# Fitting a minibinder to an ACB domain

A phenylalanine sits at the start of a helix in our target, an ACB domain-containing protein, offering its ring to the nonpolar side chains of a 93-residue minibinder. The rest of the site mixes lysines and aspartates with leucines and tyrosines.

Target sequence: MVSAEFTAKADAVQNLTTKPSDDELLKLYGLYKQATVGDVNTDRPSAFDFKGKYKWDAWKALEGKSQEDAEAEYIEFASSLIEKYN

Starting binder: MKKLKKLLKKAEKLLKKIEKNGGKMTKKDGKEFDELNDEIKDFFDEELEDVLEEIFKSKNPKKLLKEFEDIVKELAKVMKELIMYKLFQFGHN

Structure prediction before any mutation:
């Protein structure tokens, strides 16, 4: 179960006025999924499922990280992006 | 090849609409993107072999194959740009 701080940071990142880089967005997504769900629990989608493959790969990269560690990393990384992009 | 070109045009049109809207993807745009992604998946699952057969039976297979590869590369590029807009504005959804 994620904290109120985690939820607040997720909301704040969506309100940034500058779009973060592709890698930053994918890292945010992967950490979000690892914190809220845990390890990837679906099969890798088709290479032609463009929506699914980028999301899945970002989540899979964090396999093995505890939900607690992923939450802490998400909060730290999201906070850094908020500072970087105002 | 005709359907593949239509898919690319749909993707490019959606991207241009978002760019003209200051980089803001609406909920309707997000739904349009999801549907487009599904159409692309279905095309490659169901029609790829027929398109490849059409190419290799043509009078100039090397030219058509190059055209096919170029369209697929451009489609992948446009779809990546679209998903990054969606991740930014709709987060984990």
């Amino acid at each position: 179960m994620v904290s109120a701080e985690f939820t607040a940071k997720a909301d704040a990142v969506q309100n940034l006025t500058t779009k973060p880089s592709d890698d930053e967005l994918l890292k945010l997504y992967g950490l979000y999924k690892q914190a809220t769900v845990g390890d990837v629990n679906t099969d890798r989608p088709s290479a032609f499922d463009f929506k699914g493959k980028y999301k899945w790969d970002a989540w899979k990269a964090l396999e093995g990280k505890s939900q607690e560690d992923a939450e802490a990393e998400y909060i730290e990384f999201a906070s850094s992006l908020i500072e970087k992009y105002n | 090849m005709k359907k593949l070109k239509k898919l690319l045009k749909k993707a490019e049109k959606l991207l241009k609409k978002i760019e003209k809207n200051g980089g803001k993807m609406t909920k309707k745009d997000g739904k349009e993107f999801d549907e487009l992604n599904d159409e692309i998946k279905d095309f490659f699952d169901e029609e790829l072999e027929d398109v490849l057969e059409e190419i290799f039976k043509s009078k100039n297979p090397k030219k058509l194959l190059k055209e096919f590869e170029d369209i697929v590369k451009e489609l992948a590029k446009v779809m990546k740009e679209l998903i990054m807009y969606k991740l930014f504005q709709f987060g984990h959804n």

That ring is the target's Phe50. The binder's second helix lies along target residues Phe48 to Lys51, its third helix reaches from Phe50 to the loop around Lys19, and its tail meets Tyr29 and Tyr32.

However plausible they look, all structures and binding effects here are computed rather than measured. Each round mutates the best design so far, called the reference.

## The second helix and a site off the interface

Round 1 combines Asn37Tyr, Lys41Asn and Phe90Ile, and seems to hurt predicted binding badly. In the reference, binder Asn37 hydrogen-bonds to target Asp49 and the backbone of Phe50 and Lys51. Binder Lys41 rests against Asp49, while Phe90 grazes target Gln14. The variant cannot be placed reliably on the target, so disruption of those hydrogen bonds is only a guess. The mutations are dropped.

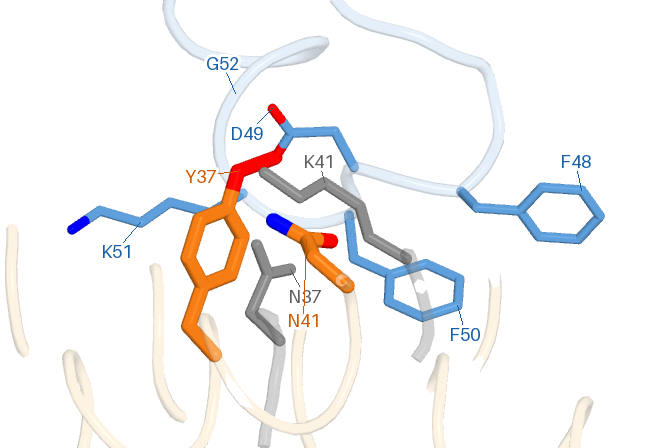
Asn37Tyr and Lys41Asn near target Asp49, Phe50 and Lys51, with old side chains gray, new ones orange and target residues blue. Only one of the repeated predictions is pictured each time, with dashes for its possible hydrogen bonds; some don't hold up in repeat predictions, and the text doesn't count them.

In round 2, Val72Thr is predicted to preserve affinity. Neither side chain makes lasting contact with the target, and the reference stays.

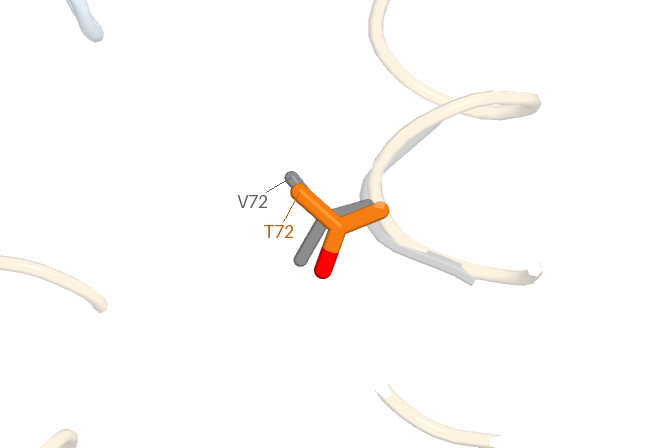
Val72Thr, with no target residue close enough to draw.

## The tail and the helices behind it

Judged against the reference, Lys80Tyr with His92Phe gives weaker predicted binding in round 3. Binder Tyr80 keeps the lysine's contact with target Tyr54 and adds Asp22. Binder Phe92 adds target Leu28 to Tyr29 and Tyr32, but lacks histidine's hydrogen bond to Tyr32. Removing a positive charge near acidic target residues may be costly, though neither mutation is isolated here.

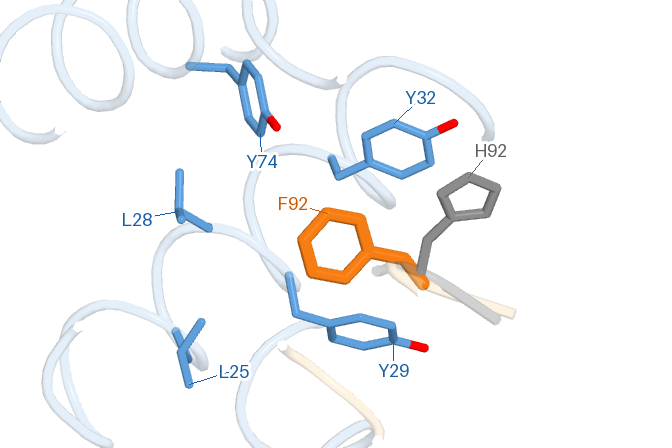
His92Phe among target Leu28, Tyr29 and Tyr32.

Round 4's Leu87Phe and His92Phe are expected to make the design bind worse. Binder Leu87 touches target Tyr29 and Lys55, whereas Phe87 keeps only Lys55. Binder Phe92 leaves Tyr32, gaining target Leu25 and a backbone hydrogen bond to Lys55. The new rings may compete for space around Tyr29.

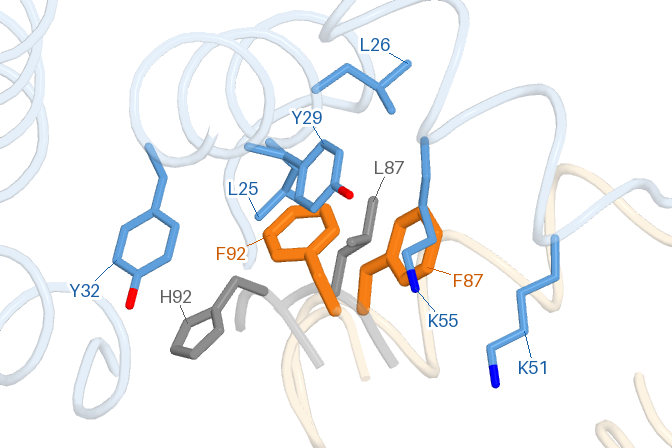
Leu87Phe and His92Phe near target Leu25, Tyr29, Tyr32 and Lys55.

Round 5, Leu7Phe, looks neutral for modelled binding. This position on the binder's first helix has no stable target contact before or after, and leucine stays.

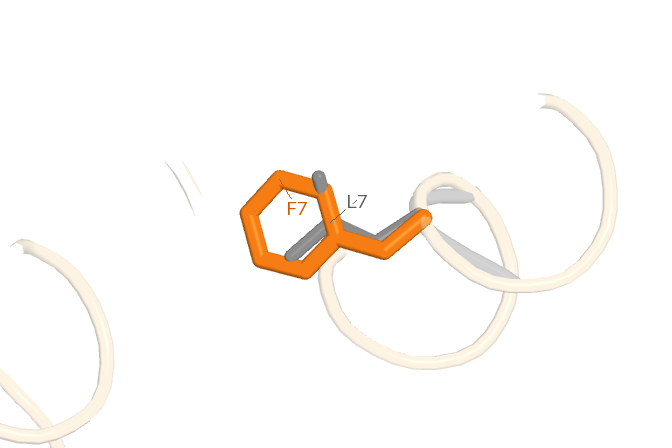
Leu7Phe, with no target residue within drawing range.

The round 6 variant, Gly91Leu with His92Phe and Asn93Asp, is predicted to lower affinity. Binder Leu91 settles against target Gln14, while Phe92 trades Tyr29 for Ala10 and Gln14, still touching Tyr32 without the hydrogen bond. Binder Asp93 retains the backbone bond to target Lys55. Glycine allows turns that leucine resists, so the tail may lose a favorable shape.

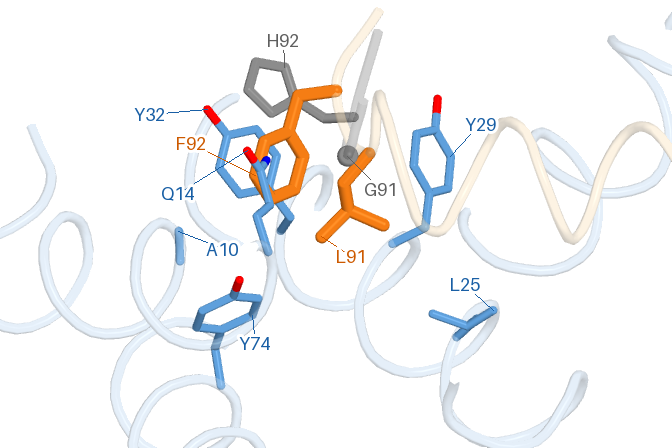
Gly91Leu and His92Phe near target Ala10, Gln14, Tyr29 and Tyr32.

## Around the target's Phe48

Compared with the reference, still the starting design, round 7's Phe44Trp and Phe90Tyr diminish computed binding. Binder Trp44 leans on target Phe48 as phenylalanine does, and position 90 still only brushes target Gln14. Binder Leu87 swaps target Lys55 for Leu25. The larger side chains find no new partners, but the contacts do not clearly explain the loss.

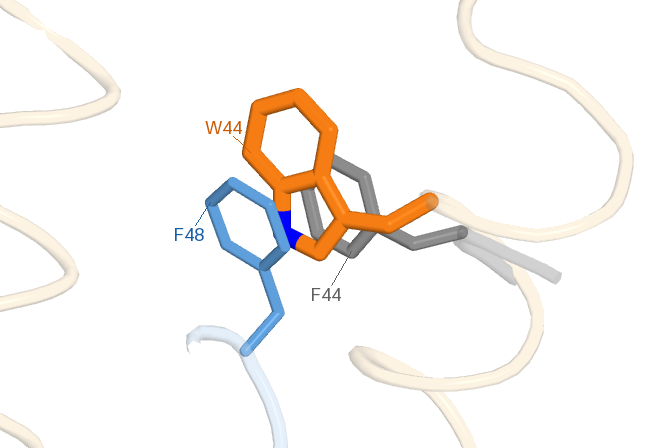
Phe44Trp beside target Phe48.

In round 8, Ile40Trp makes the design a worse binder in the prediction. Binder Trp40 keeps isoleucine's contact with target Phe50 and also reaches Phe48, hydrogen-bonding to its backbone. However, binder Lys41 loses target Asp49. The bulky ring may unsettle its neighbors by more than its new contacts repay.

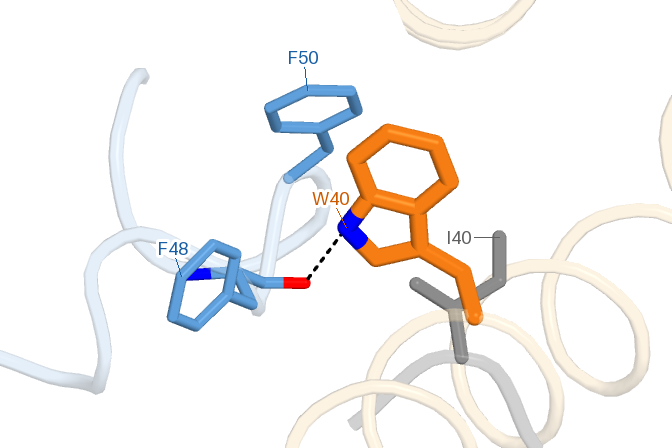
Ile40Trp beside target Phe48 and Phe50.

## The target's Lys19 loop and Lys51

Round 9 pairs Ile83Val with Phe88Trp and seems to help predicted binding. Binder Trp88 keeps phenylalanine's contacts with target Lys19, Pro20 and Leu25, spreads onto Thr17 and Thr18, and hydrogen-bonds to the Leu16 backbone. Binder position 83 shifts from target Lys51 to Phe50 and Tyr54. Tryptophan's broad ring and NH donor plausibly suit a loop with available backbone carbonyls, though either mutation could be responsible. Both enter the reference.

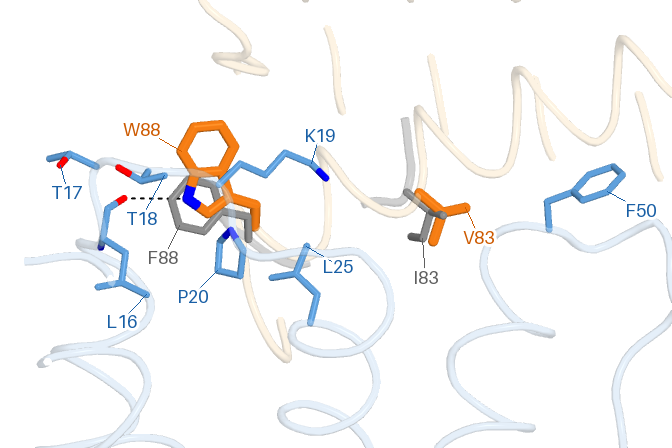
Ile83Val and Phe88Trp with target Leu16 through Pro20, Leu25 and Phe50.

Round 10's Asp34Leu and Asn37Tyr are computed to lower affinity. Binder Leu34 still touches target Lys51 but cannot form aspartate's salt bridge. Binder Tyr37 keeps a hydrogen bond to target Asp49 while losing those to the Phe50 and Lys51 backbone. New nonpolar contacts elsewhere apparently fail to replace these polar ones.

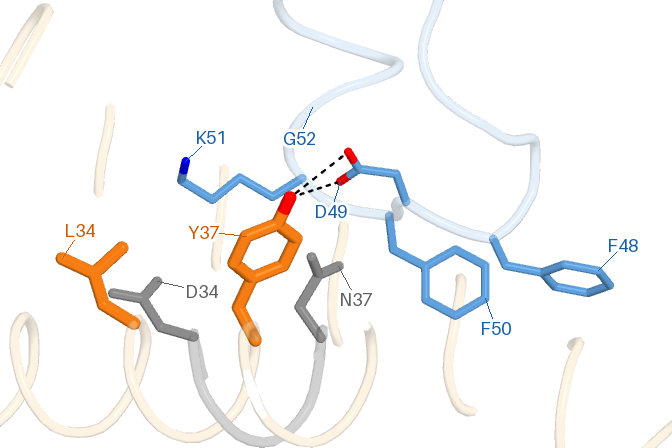
Asp34Leu and Asn37Tyr near target Asp49, Phe50 and Lys51.

Set against the reference, Asp34Lys with Trp88Gln reduces predicted binding in round 11. Binder Lys34 puts a positive charge beside target Lys51 in place of the salt bridge. Binder Gln88 retains target Lys19 and Leu25 but gives up the rest of the loop, including the backbone hydrogen bond. Either loss could account for the result.

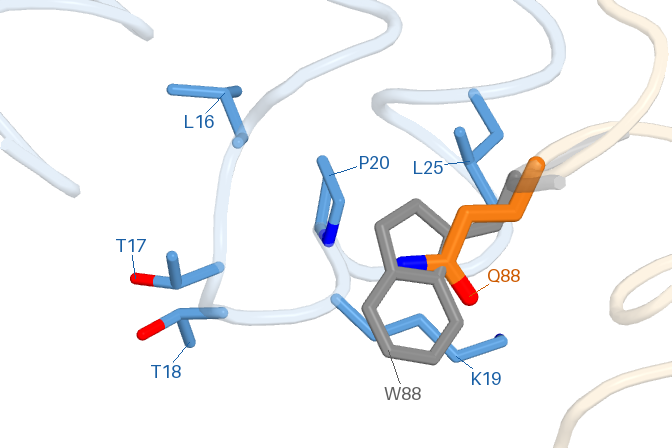
Trp88Gln beside target Leu16 through Pro20 and Leu25.

## Along the third helix to the tail

Round 12 returns to Val72Thr, and the design is expected to bind about as before. Binder Val72 now just skims target Phe48, and threonine makes no persistent contact, so little seems to be at stake. Valine stays.

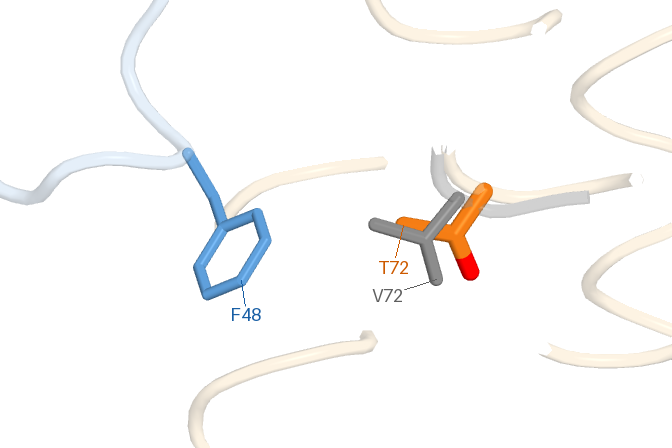
Val72Thr near target Phe48.

Round 13, Met79Leu, appears to hurt modelled binding. Both side chains lie against target Phe50, so the contacts alone give no explanation. Flexible, unbranched methionine may follow the ring's surface better than leucine can.

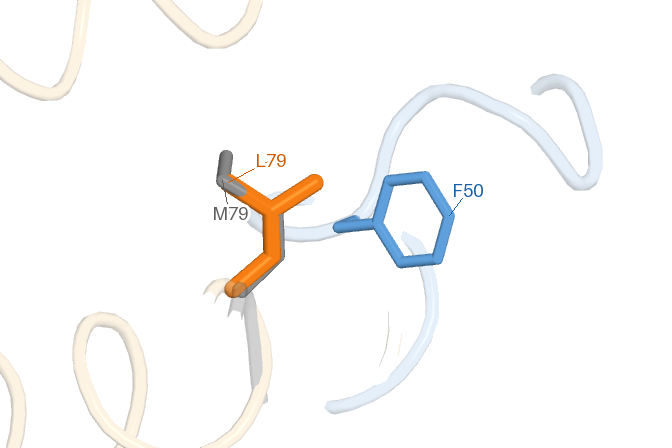
Met79Leu beside target Phe50.

In round 14, Met84Ala is predicted to enhance affinity and joins the reference. Binder Met84 touches target Asp22, Leu26 and Tyr54, whereas alanine touches Asp22 and Leu25. Elsewhere, binder Leu75 gains target Phe50, binder Ala76 gains a backbone hydrogen bond to Tyr54, and binder Lys80 reaches Asp22, although Val83 loses Phe50 and Tyr54. A smaller side chain probably lets the helix settle more comfortably.

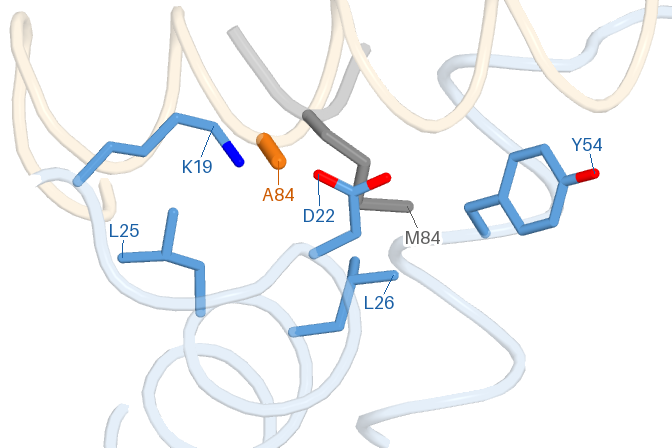
Met84Ala among target Asp22, Leu25, Leu26 and Tyr54.

Relative to this reference, His92Phe alone leaves predicted binding about unchanged in round 15. Binder His92 now sits against target Leu28, Tyr29 and Tyr32 and hydrogen-bonds to Tyr74. Phenylalanine touches the same residues without the bond, apparently an even trade, and is not adopted. This hints that its companion mutations caused the losses in rounds 3, 4 and 6, though the reference has changed since.

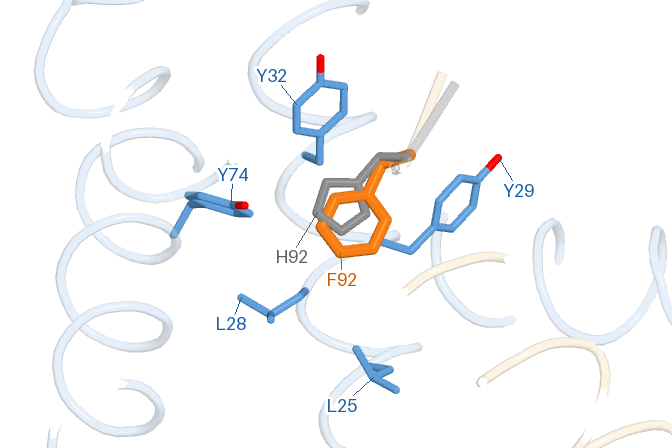
His92Phe among target Leu28, Tyr29, Tyr32 and Tyr74.

Round 16's Glu81Arg, Val83Leu and His92Phe are expected to make the design bind better, and all are kept. Binder Glu81 sits near the equally negative target Asp22; arginine turns that pairing into a salt bridge, although it also approaches the positive target Lys19. Binder Leu83 adds target Lys55 to Lys51, and Phe92 repeats its round 15 contacts. Since His92Phe alone is about neutral, the gain probably involves position 81, position 83 or both.

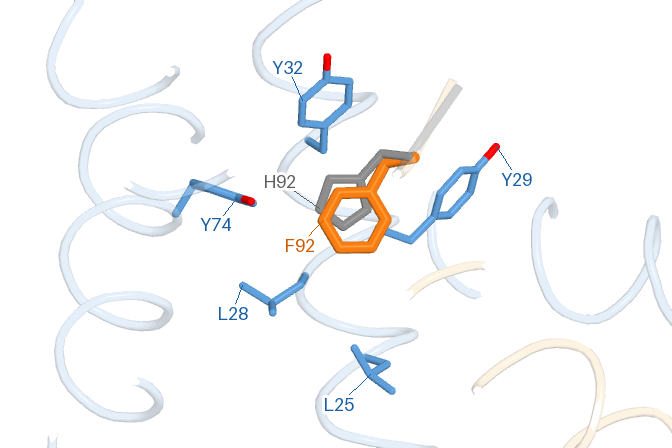
His92Phe with target Leu25, Leu28, Tyr29, Tyr32 and Tyr74.

## The whole interface

The best design comes from round 16 and carries Glu81Arg, Ile83Leu, Met84Ala, Phe88Trp and His92Phe. Its predicted binding is far better than the starting binder's, and its interface is modelled with confidence.

Final binder: MKKLKKLLKKAEKLLKKIEKNGGKMTKKDGKEFDELNDEIKDFFDEELEDVLEEIFKSKNPKKLLKEFEDIVKELAKVMKRLLAYKLWQFGFN

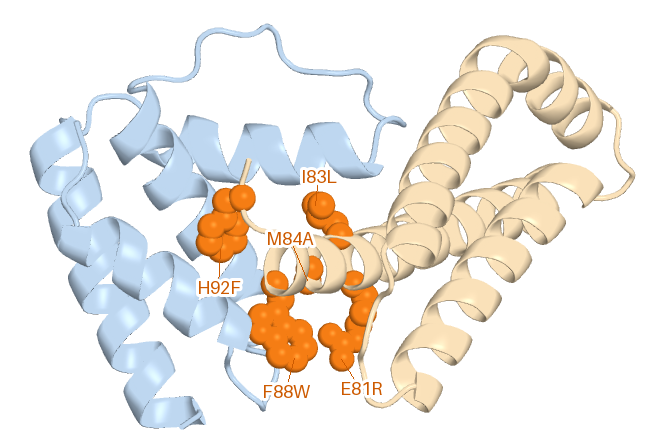
The final complex, with the target pale blue, the binder pale orange and side chains that differ from the start as orange spheres.

Around the target's Phe48 to Lys51, the predictions favor keeping compact polar partners beside nonpolar ones. Binder Asp34 pairs with Lys51 and Asn37 bonds to the backbone, while Ile40, Phe44 and Met79 cover the target's phenylalanines. Tryptophan at 40 and leucine at 79 each weaken predicted binding on their own.

Along the binder's third helix, they favor a small residue at 84, the only improvement traced to a single mutation. Combined changes support tryptophan at 88 against the target's Lys19 loop, positive side chains at 80 and 81 facing target Asp22 and Asp23, and leucines at 83 and 87. Binder position 92 accepts histidine or phenylalanine among the target's tyrosines. With less certainty, since these mutations come in groups, the predictions argue against removing the acid at binder position 34, placing tyrosine at 37, adding bulk at 44, 87 or 91, or giving up the aromatic ring at 88.